User: The target is the SecDF P1 head subdomain domain-containing protein from Micrococcales: MNTRFGVRSGALFAGVLLLTGCTSAAGGDTPSSVKPLEFRLVTSSVDGACDARALTSHDPGTACNMAGTITYELGESLGAVTPTSVTSPTGQGSANSVVLELSTADTSTLGTVSGGAVGKKLAILLDGRVLSAPLVAAPITAGPLTLAFASASEAEQTAAALKGTETP

The starting design is a 69-residue minibinder: MILEVSEESAEILRRMARDGMLLIRSVRPVGDRYRLHLVAAKGRDRAIILPEEDDIAFQINPNDEEANQ

Co-folded model of the target and the binder:
Amino acid sequence: MNTRFGVRSGALFAGVLLLTGCTSAAGGDTPSSVKPLEFRLVTSSVDGACDARALTSHDPGTACNMAGTITYELGESLGAVTPTSVTSPTGQGSANSVVLELSTADTSTLGTVSGGAVGKKLAILLDGRVLSAPLVAAPITAGPLTLAFASASEAEQTAAALKGTETP
Amino acid sequence: MILEVSEESAEILRRMARDGMLLIRSVRPVGDRYRLHLVAAKGRDRAIILPEEDDIAFQINPNDEEANQ
């Protein structure tokens, strides 16, 4: 029996390496993989061309809006949510919105974060860039969360970015 | 919920209503803005983020009247 050595089991390590795919975040990712949205308070903003790198840490920092036309100074990460679904409702009137469903846990996170941000501008980041920085009128304690846009193209681009969807 | 918004945001909200995302109980012009009475559709609360002109995040609920009533 190989128990006394365990080394012979090592000969099958190639098979074990095969299961390193258990980390299986490798390519062929599911189309339903939705990217997280991060929350931060806005400390200041300046209009104008922005060339800041996307934020990659939880520390306070500088970020551009998605269009690269505003530079935000942001506080530390207050938390993040990962939508369980992202939809653009079909039809004439809804082409300009993105509807996000949240888990119970993430809904609670949003409630805590937004409750602390009432009367302040709360930046919502995707991939370290600011999607939106609205004034929070009241705590947001339930979903779904609907992002409205001025144009259909903005809504479509945002939905695609959240889904990590390629445009092939 | 009672909300006063720009004409642009009122049109956005009307589009959402056409898609069944919310109900607009009343619309009243107030100067160059619009006062809307909003109710969430389909028996669920809904959070909404309006774009730049109003640039506000708020929540509506499905009660037959606003939660603050």

Where do they meet?

Model: Binder strand 4 pairs with the target backbone along P144 to A148, and strand 5 pairs with L135 and A137, beside P134. Helix 1 reaches target G93, S94, T146 and F149. Here, every residue numbered up to 69 is the binder's, and every higher one is the target's.

All structures and effects come from comparing predicted interfaces, and none is measured. Each round modifies the reference, meaning the best design so far.

User: What does R44->L/I48->V/A57->T do to the starting design?

Model: Loop residue R44 forms a salt bridge with target E101 and lies against P144. I48, on strand 4, grazes T146. A57, on strand 5, rests on P134 and makes backbone hydrogen bonds to L135 and A137.

The result is a large predicted loss. L44 has no lasting contact, V48 still grazes T146, and T57 loses the bond to A137. The missing salt bridge and the shortened strand pairing are both plausible causes.

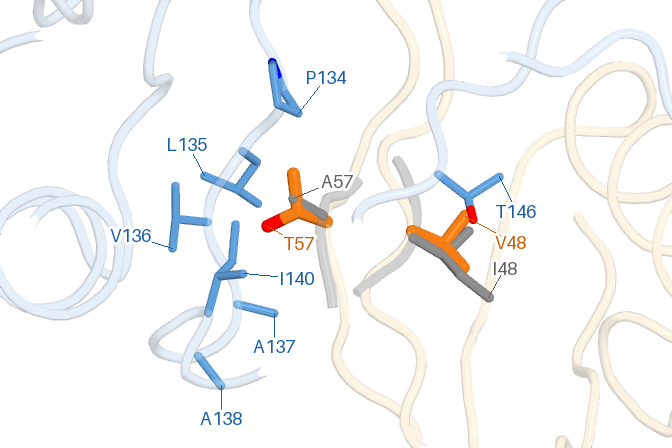
A57->T and I48->V near target P134, L135, A137 and T146, with old side chains gray, new ones orange and target residues blue. Here and below, any dashes link polar atoms that lie close in one sampled model; the description keeps to bonds found in a majority of the models.

User: And M21->T/I49->Y/L50->I?

Model: M21, in a loop, brushes target S97, V99 and T146. On strand 4, L50 skims A148, while I49 sits against P134, L145 and L147 and pairs with the backbone of T146 and A148.

This is predicted to be strongly deleterious, and the variant has no reliable placement on the target. Tyrosine may be too bulky for the hydrophobic patch at position 49, though the other mutations could contribute.

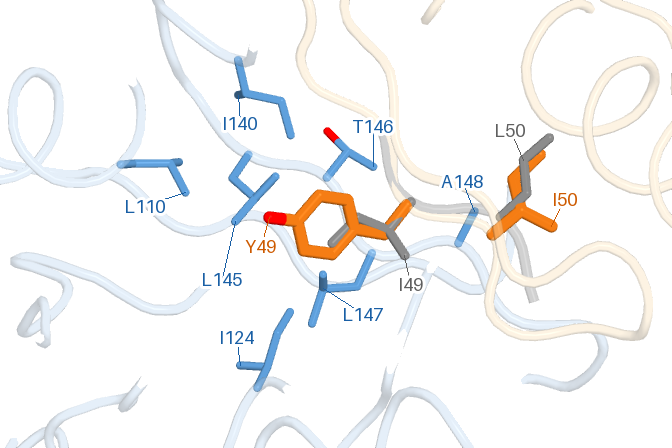
I49->Y and L50->I beside target I124, L145, L147 and A148.

User: What about R46->K/I48->F/D55->Q?

Model: R46, on strand 4, hydrogen-bonds to target T146, which I48 touches lightly. Loop residue D55 has a salt bridge to K121 and a backbone bond to L135.

The modelled interaction gets weaker. F48 leans on T146, and Q55 keeps the L135 bond while contacting S132, A133 and P134. However, the salt bridge and the hydrogen bond from position 46 disappear, and binder M16 leaves T146. The new contacts apparently fail to compensate.

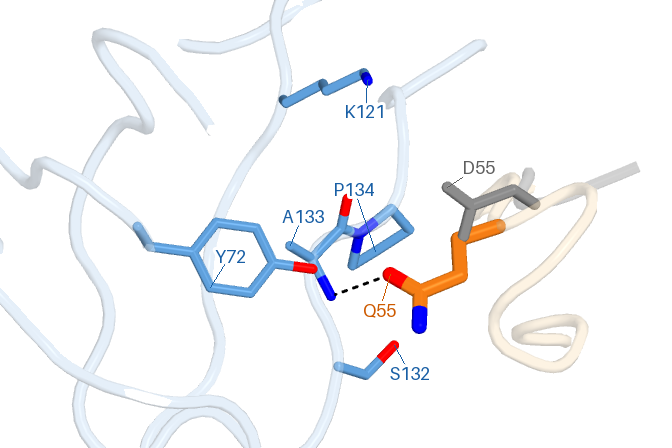
D55->Q with target K121, S132, A133 and P134.

User: How does A47->F/A57->F fare?

Model: A47, on strand 4, contacts target L145 and pairs with the backbone of P144 and T146. A57 lies over P134 and pairs with L135 and A137.

Binding is predicted to weaken greatly. F57 keeps its backbone bonds and reaches further hydrophobic residues, including L110, L122 and V136. F47, though, loses its strand pairing, and helix 1 loses contacts. The rings probably crowd the space between the chains, so extra hydrophobic contact need not mean a better fit.

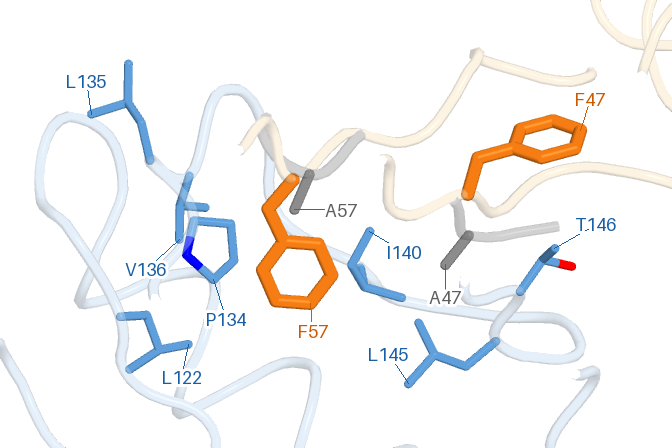
A57->F and A47->F among target L122, P134, V136, I140 and L145.

User: What happens with Q59->Y alone?

Model: Q59, on strand 5, hydrogen-bonds to the backbone of target T141 and A142, and also to the T141 side chain.

The mutation is predicted to be deleterious. Y59 rests against A142 without those bonds, and the D55 salt bridge and I56 contact with A137 also go. This loop seems to suit glutamine's amide, which can both donate and accept hydrogen bonds.

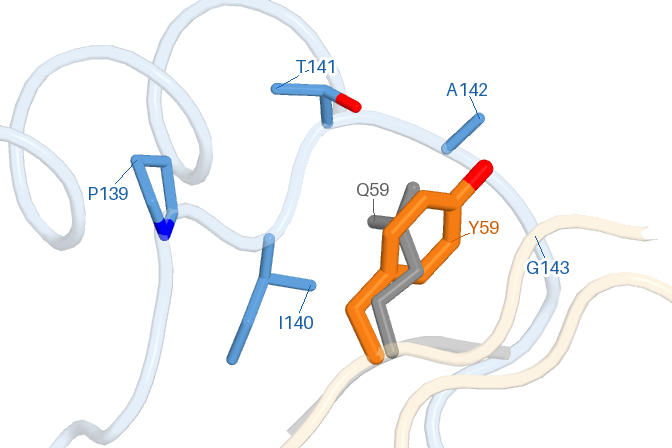
Q59->Y at the target loop containing I140, T141 and A142.

User: And I49->V/P51->V/D55->P?

Model: I49 covers target P134, L145 and L147. P51, further along strand 4, touches A148, and D55 bonds to K121 and L135.

This is a predicted gain, and the variant becomes the reference. V49 gives up L145 but keeps its backbone pairing. V51 contacts F149 and adds a backbone bond to A148, plausibly because valine has the amide hydrogen that proline lacks. P55 trades the salt bridge for contact with P134 and still bonds to L135. The round cannot divide the credit among them.

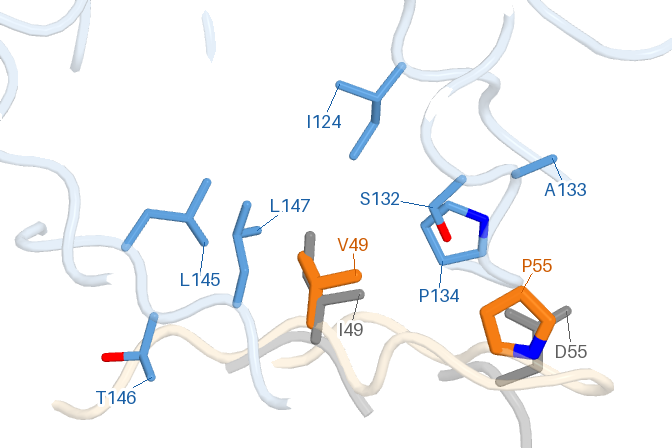
I49->V and D55->P near target P134, L145 and L147.

User: What does Q59->N do?

Model: In the reference, Q59 lies against target I140 and hydrogen-bonds to T141 and A142.

Shortening it is predicted to weaken binding. N59 retains the I140 contact but none of the hydrogen bonds. Asparagine carries the same amide one carbon closer to the backbone, so reach appears to matter as well as chemistry.

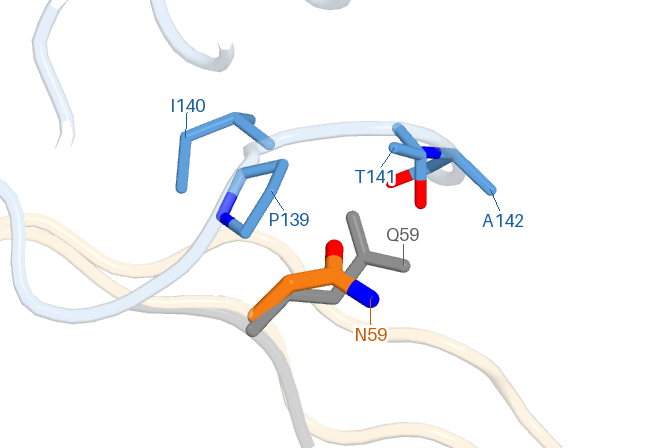
Q59->N beside target I140, T141 and A142.

User: How about D45->S?

Model: D45 sits in the loop before strand 4, against target A142.

The modelled interaction gets stronger, so S45 is carried forward. Serine only skims A142 and G143, but binder R46 regains its hydrogen bond to T146 and D19 touches A95, while M21 leaves T146. A smaller, uncharged residue may let the neighboring strand settle better, although its own contacts do not explain the gain.

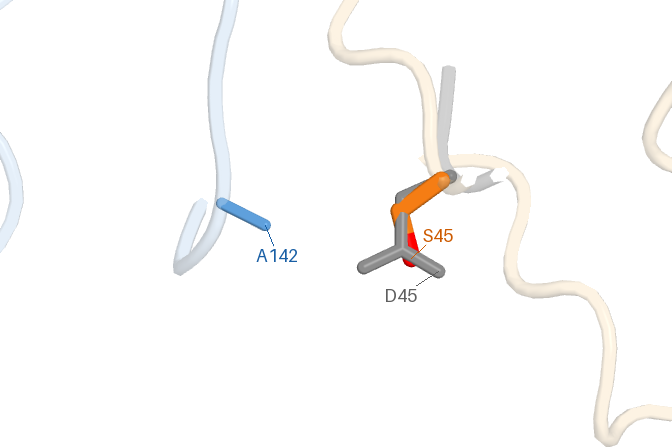
D45->S next to target A142.

User: And R15->Q?

Model: R15, on helix 1, lies along target S94 and A95.

The mutation is predicted to be neutral, leaving the reference unchanged. Q15 just grazes N96, binder M21 picks up S94, and D19 loses A95. Arginine's contact with this loop seems dispensable.

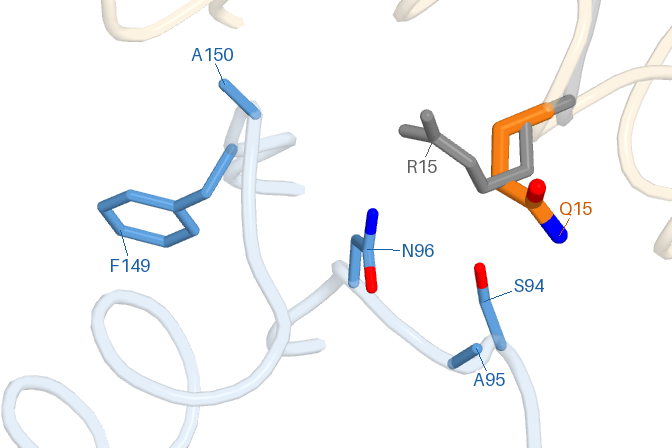
R15->Q near target S94, A95 and N96.

User: What comes of R46->L/A57->Y/F58->M?

Model: R46 hydrogen-bonds to target T146, and A57 pairs with L135 and A137 over P134. Its strand 5 neighbor F58 brushes A137, A138 and I140.

Together they give a large predicted loss. L46 and M58 make no persistent contact, and Y57 touches P134 and V136 but loses both backbone bonds. Every larger residue so far at position 57 belongs to a much poorer variant, which suggests limited room, though none is tested alone.

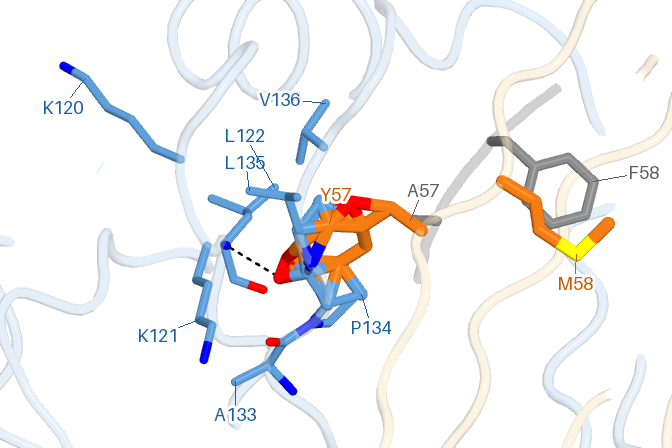
A57->Y and F58->M with target L122, P134, L135 and V136.

User: What about V49->L/P55->S?

Model: V49 contacts target P134 and L147 while pairing with T146 and A148. P55 rests on P134 and bonds to L135.

The pair is predicted to be deleterious. Both new residues preserve those contacts, and S55 even adds a hydrogen bond to S132. Elsewhere, binder R46 loses T146, V51 loses S132 and Q59 loses some contact with A142. Valine's preference for strands or proline's rigidity may help hold the arrangement, but the contacts leave the cause open.

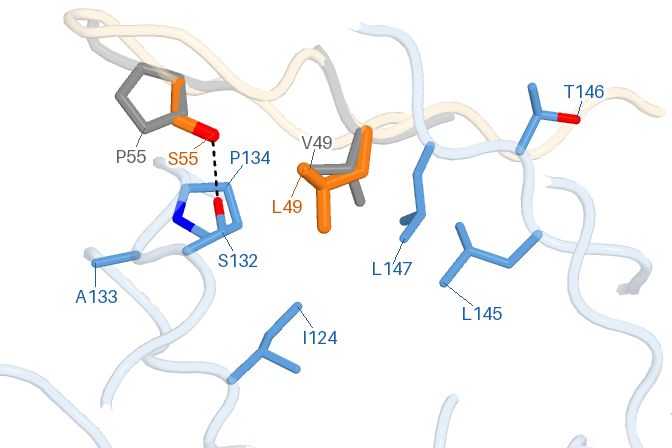
V49->L and P55->S near target S132, P134 and L147.

User: And I12->D/R15->M/Q59->R?

Model: On helix 1, I12 nestles against target A148, F149 and A150, and R15 against S94 and A95. Q59 hydrogen-bonds to T141 and A142.

The modelled interaction gets much weaker. D12 loses its contacts, and M15 only brushes N96. R59 bonds to T141 and the P139 backbone, but no longer to the backbone of T141 and A142. Putting a charge against a hydrophobic patch and disturbing the loop bonds probably both cost something.

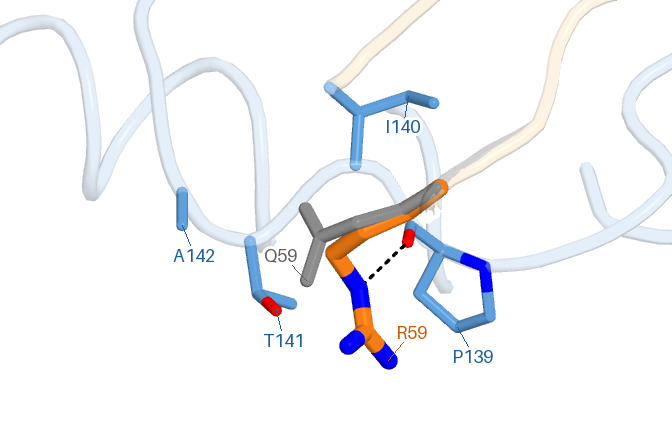
Q59->R beside target P139, I140, T141 and A142.

User: How does R15->Q/V51->P/N68->Q fare?

Model: R15 touches target S94 and A95. V51 contacts S132 and F149 and bonds to the A148 backbone. N68, in the binder's tail, has no regular partner.

This is a predicted loss. Q15 touches S94, and Q68 stays unengaged. P51 contacts A148 and F149 without the backbone bond, and binder I12 loses F149 and A150. Since R15->Q alone is neutral and position 68 makes no contact, proline interrupting the strand pairing is the likeliest cause.

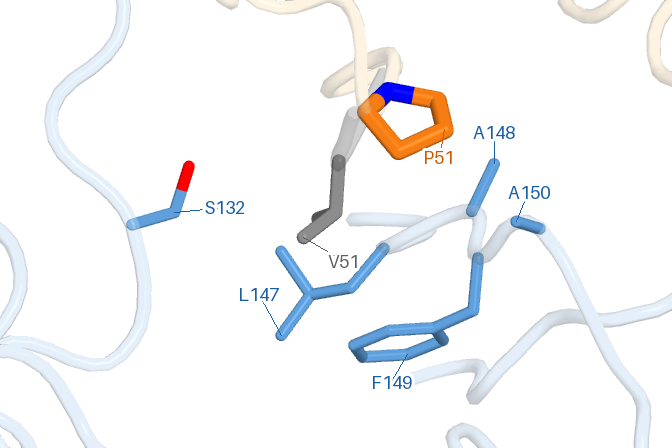
V51->P with target S132, A148 and F149.

User: What does E11->R/K42->D do?

Model: Neither E11, on helix 1, nor K42, in a loop, has a consistent contact with the target.

These charge reversals are predicted to be beneficial, and both enter the reference. The new residues also stay off the target. Binder R15 gains N96, while D19 loses A95, R46 loses its bond to T146 and Q59 loses some contact with T141. These shifts do not explain the gain, which might arise from electrostatics within the binder.

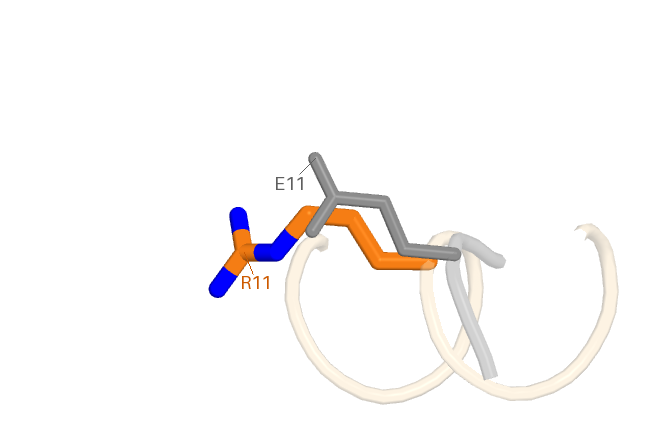
E11->R, with no target residue close enough to be drawn.

User: And I48->Q?

Model: I48, on strand 4, makes only glancing contact with target L145 and T146.

The mutation is predicted to weaken binding severely, and the binder no longer takes a dependable position on the target. So little direct contact can hardly account for that. Isoleucine may instead support the binder's fold and the shape of this strand, a role that polar glutamine would fill poorly.

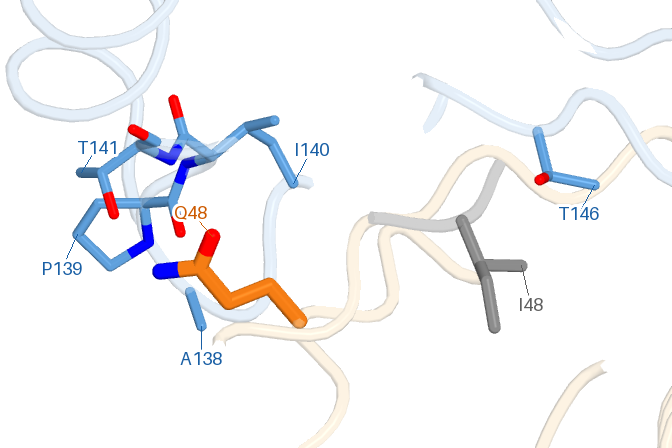
I48->Q overlaid on the reference pose, near target I140, T141 and T146.

User: What about D19->L?

Model: D19, on helix 1, touches target S94 and hydrogen-bonds to it.

The predicted effect is neutral, so the reference keeps D19. L19 lacks the hydrogen bond but lies against S94 and A95, and binder M21 also reaches A95. Nonpolar contact seems to offset the lost bond.

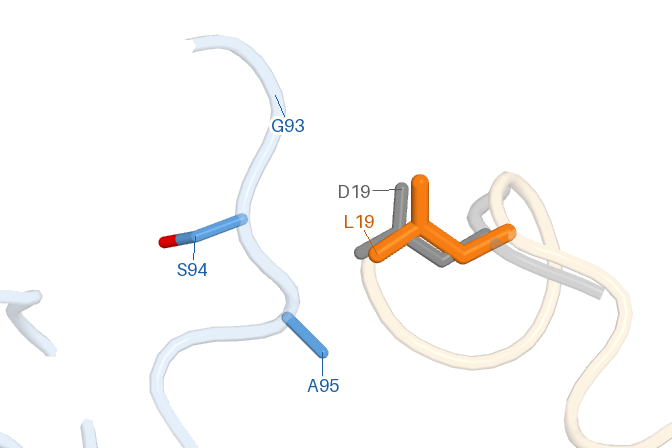
D19->L beside target G93, S94 and A95.

User: Which design is best overall, and what does this target want?

Model: The best design carries E11->R/K42->D/D45->S/I49->V/P51->V/D55->P: MILEVSEESARILRRMARDGMLLIRSVRPVGDRYRLHLVAADGRSRAIVLVEEDPIAFQINPNDEEANQ

Its interface is confidently modelled, and it is predicted to bind much more strongly than the starting design.

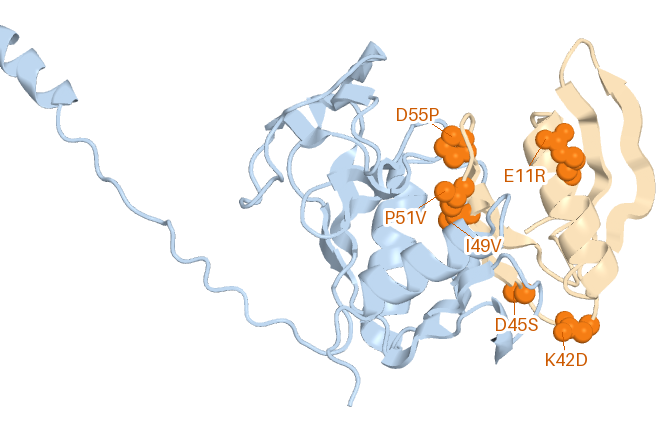
The whole final complex, with the target pale blue, the binder pale orange and the side chains that differ from the start as orange spheres.

The predictions favor uninterrupted backbone pairing: binder A47, V49 and V51 with target T146 and A148, and binder P55 and A57 with target L135 and A137. The preferred side chains are compact, with alanine at 47 and 57, valine at 49 and 51, and proline at 55, although this evidence comes from combined mutations.

Single mutations support glutamine at 59 for reaching target T141 and A142, isoleucine at 48, and serine over aspartate at 45. On helix 1, a hydrophobic residue at 12 appears to suit target A148 to A150, while 15 and 19 tolerate some change. R11 and D42 help as a pair without contacting the target.

The predictions argue against aromatic rings at 47, 49, 57 and 59, proline at 51, glutamine at 48 and a charge at 12. Above all, they disfavor gaining side-chain contact at the expense of the backbone pairing.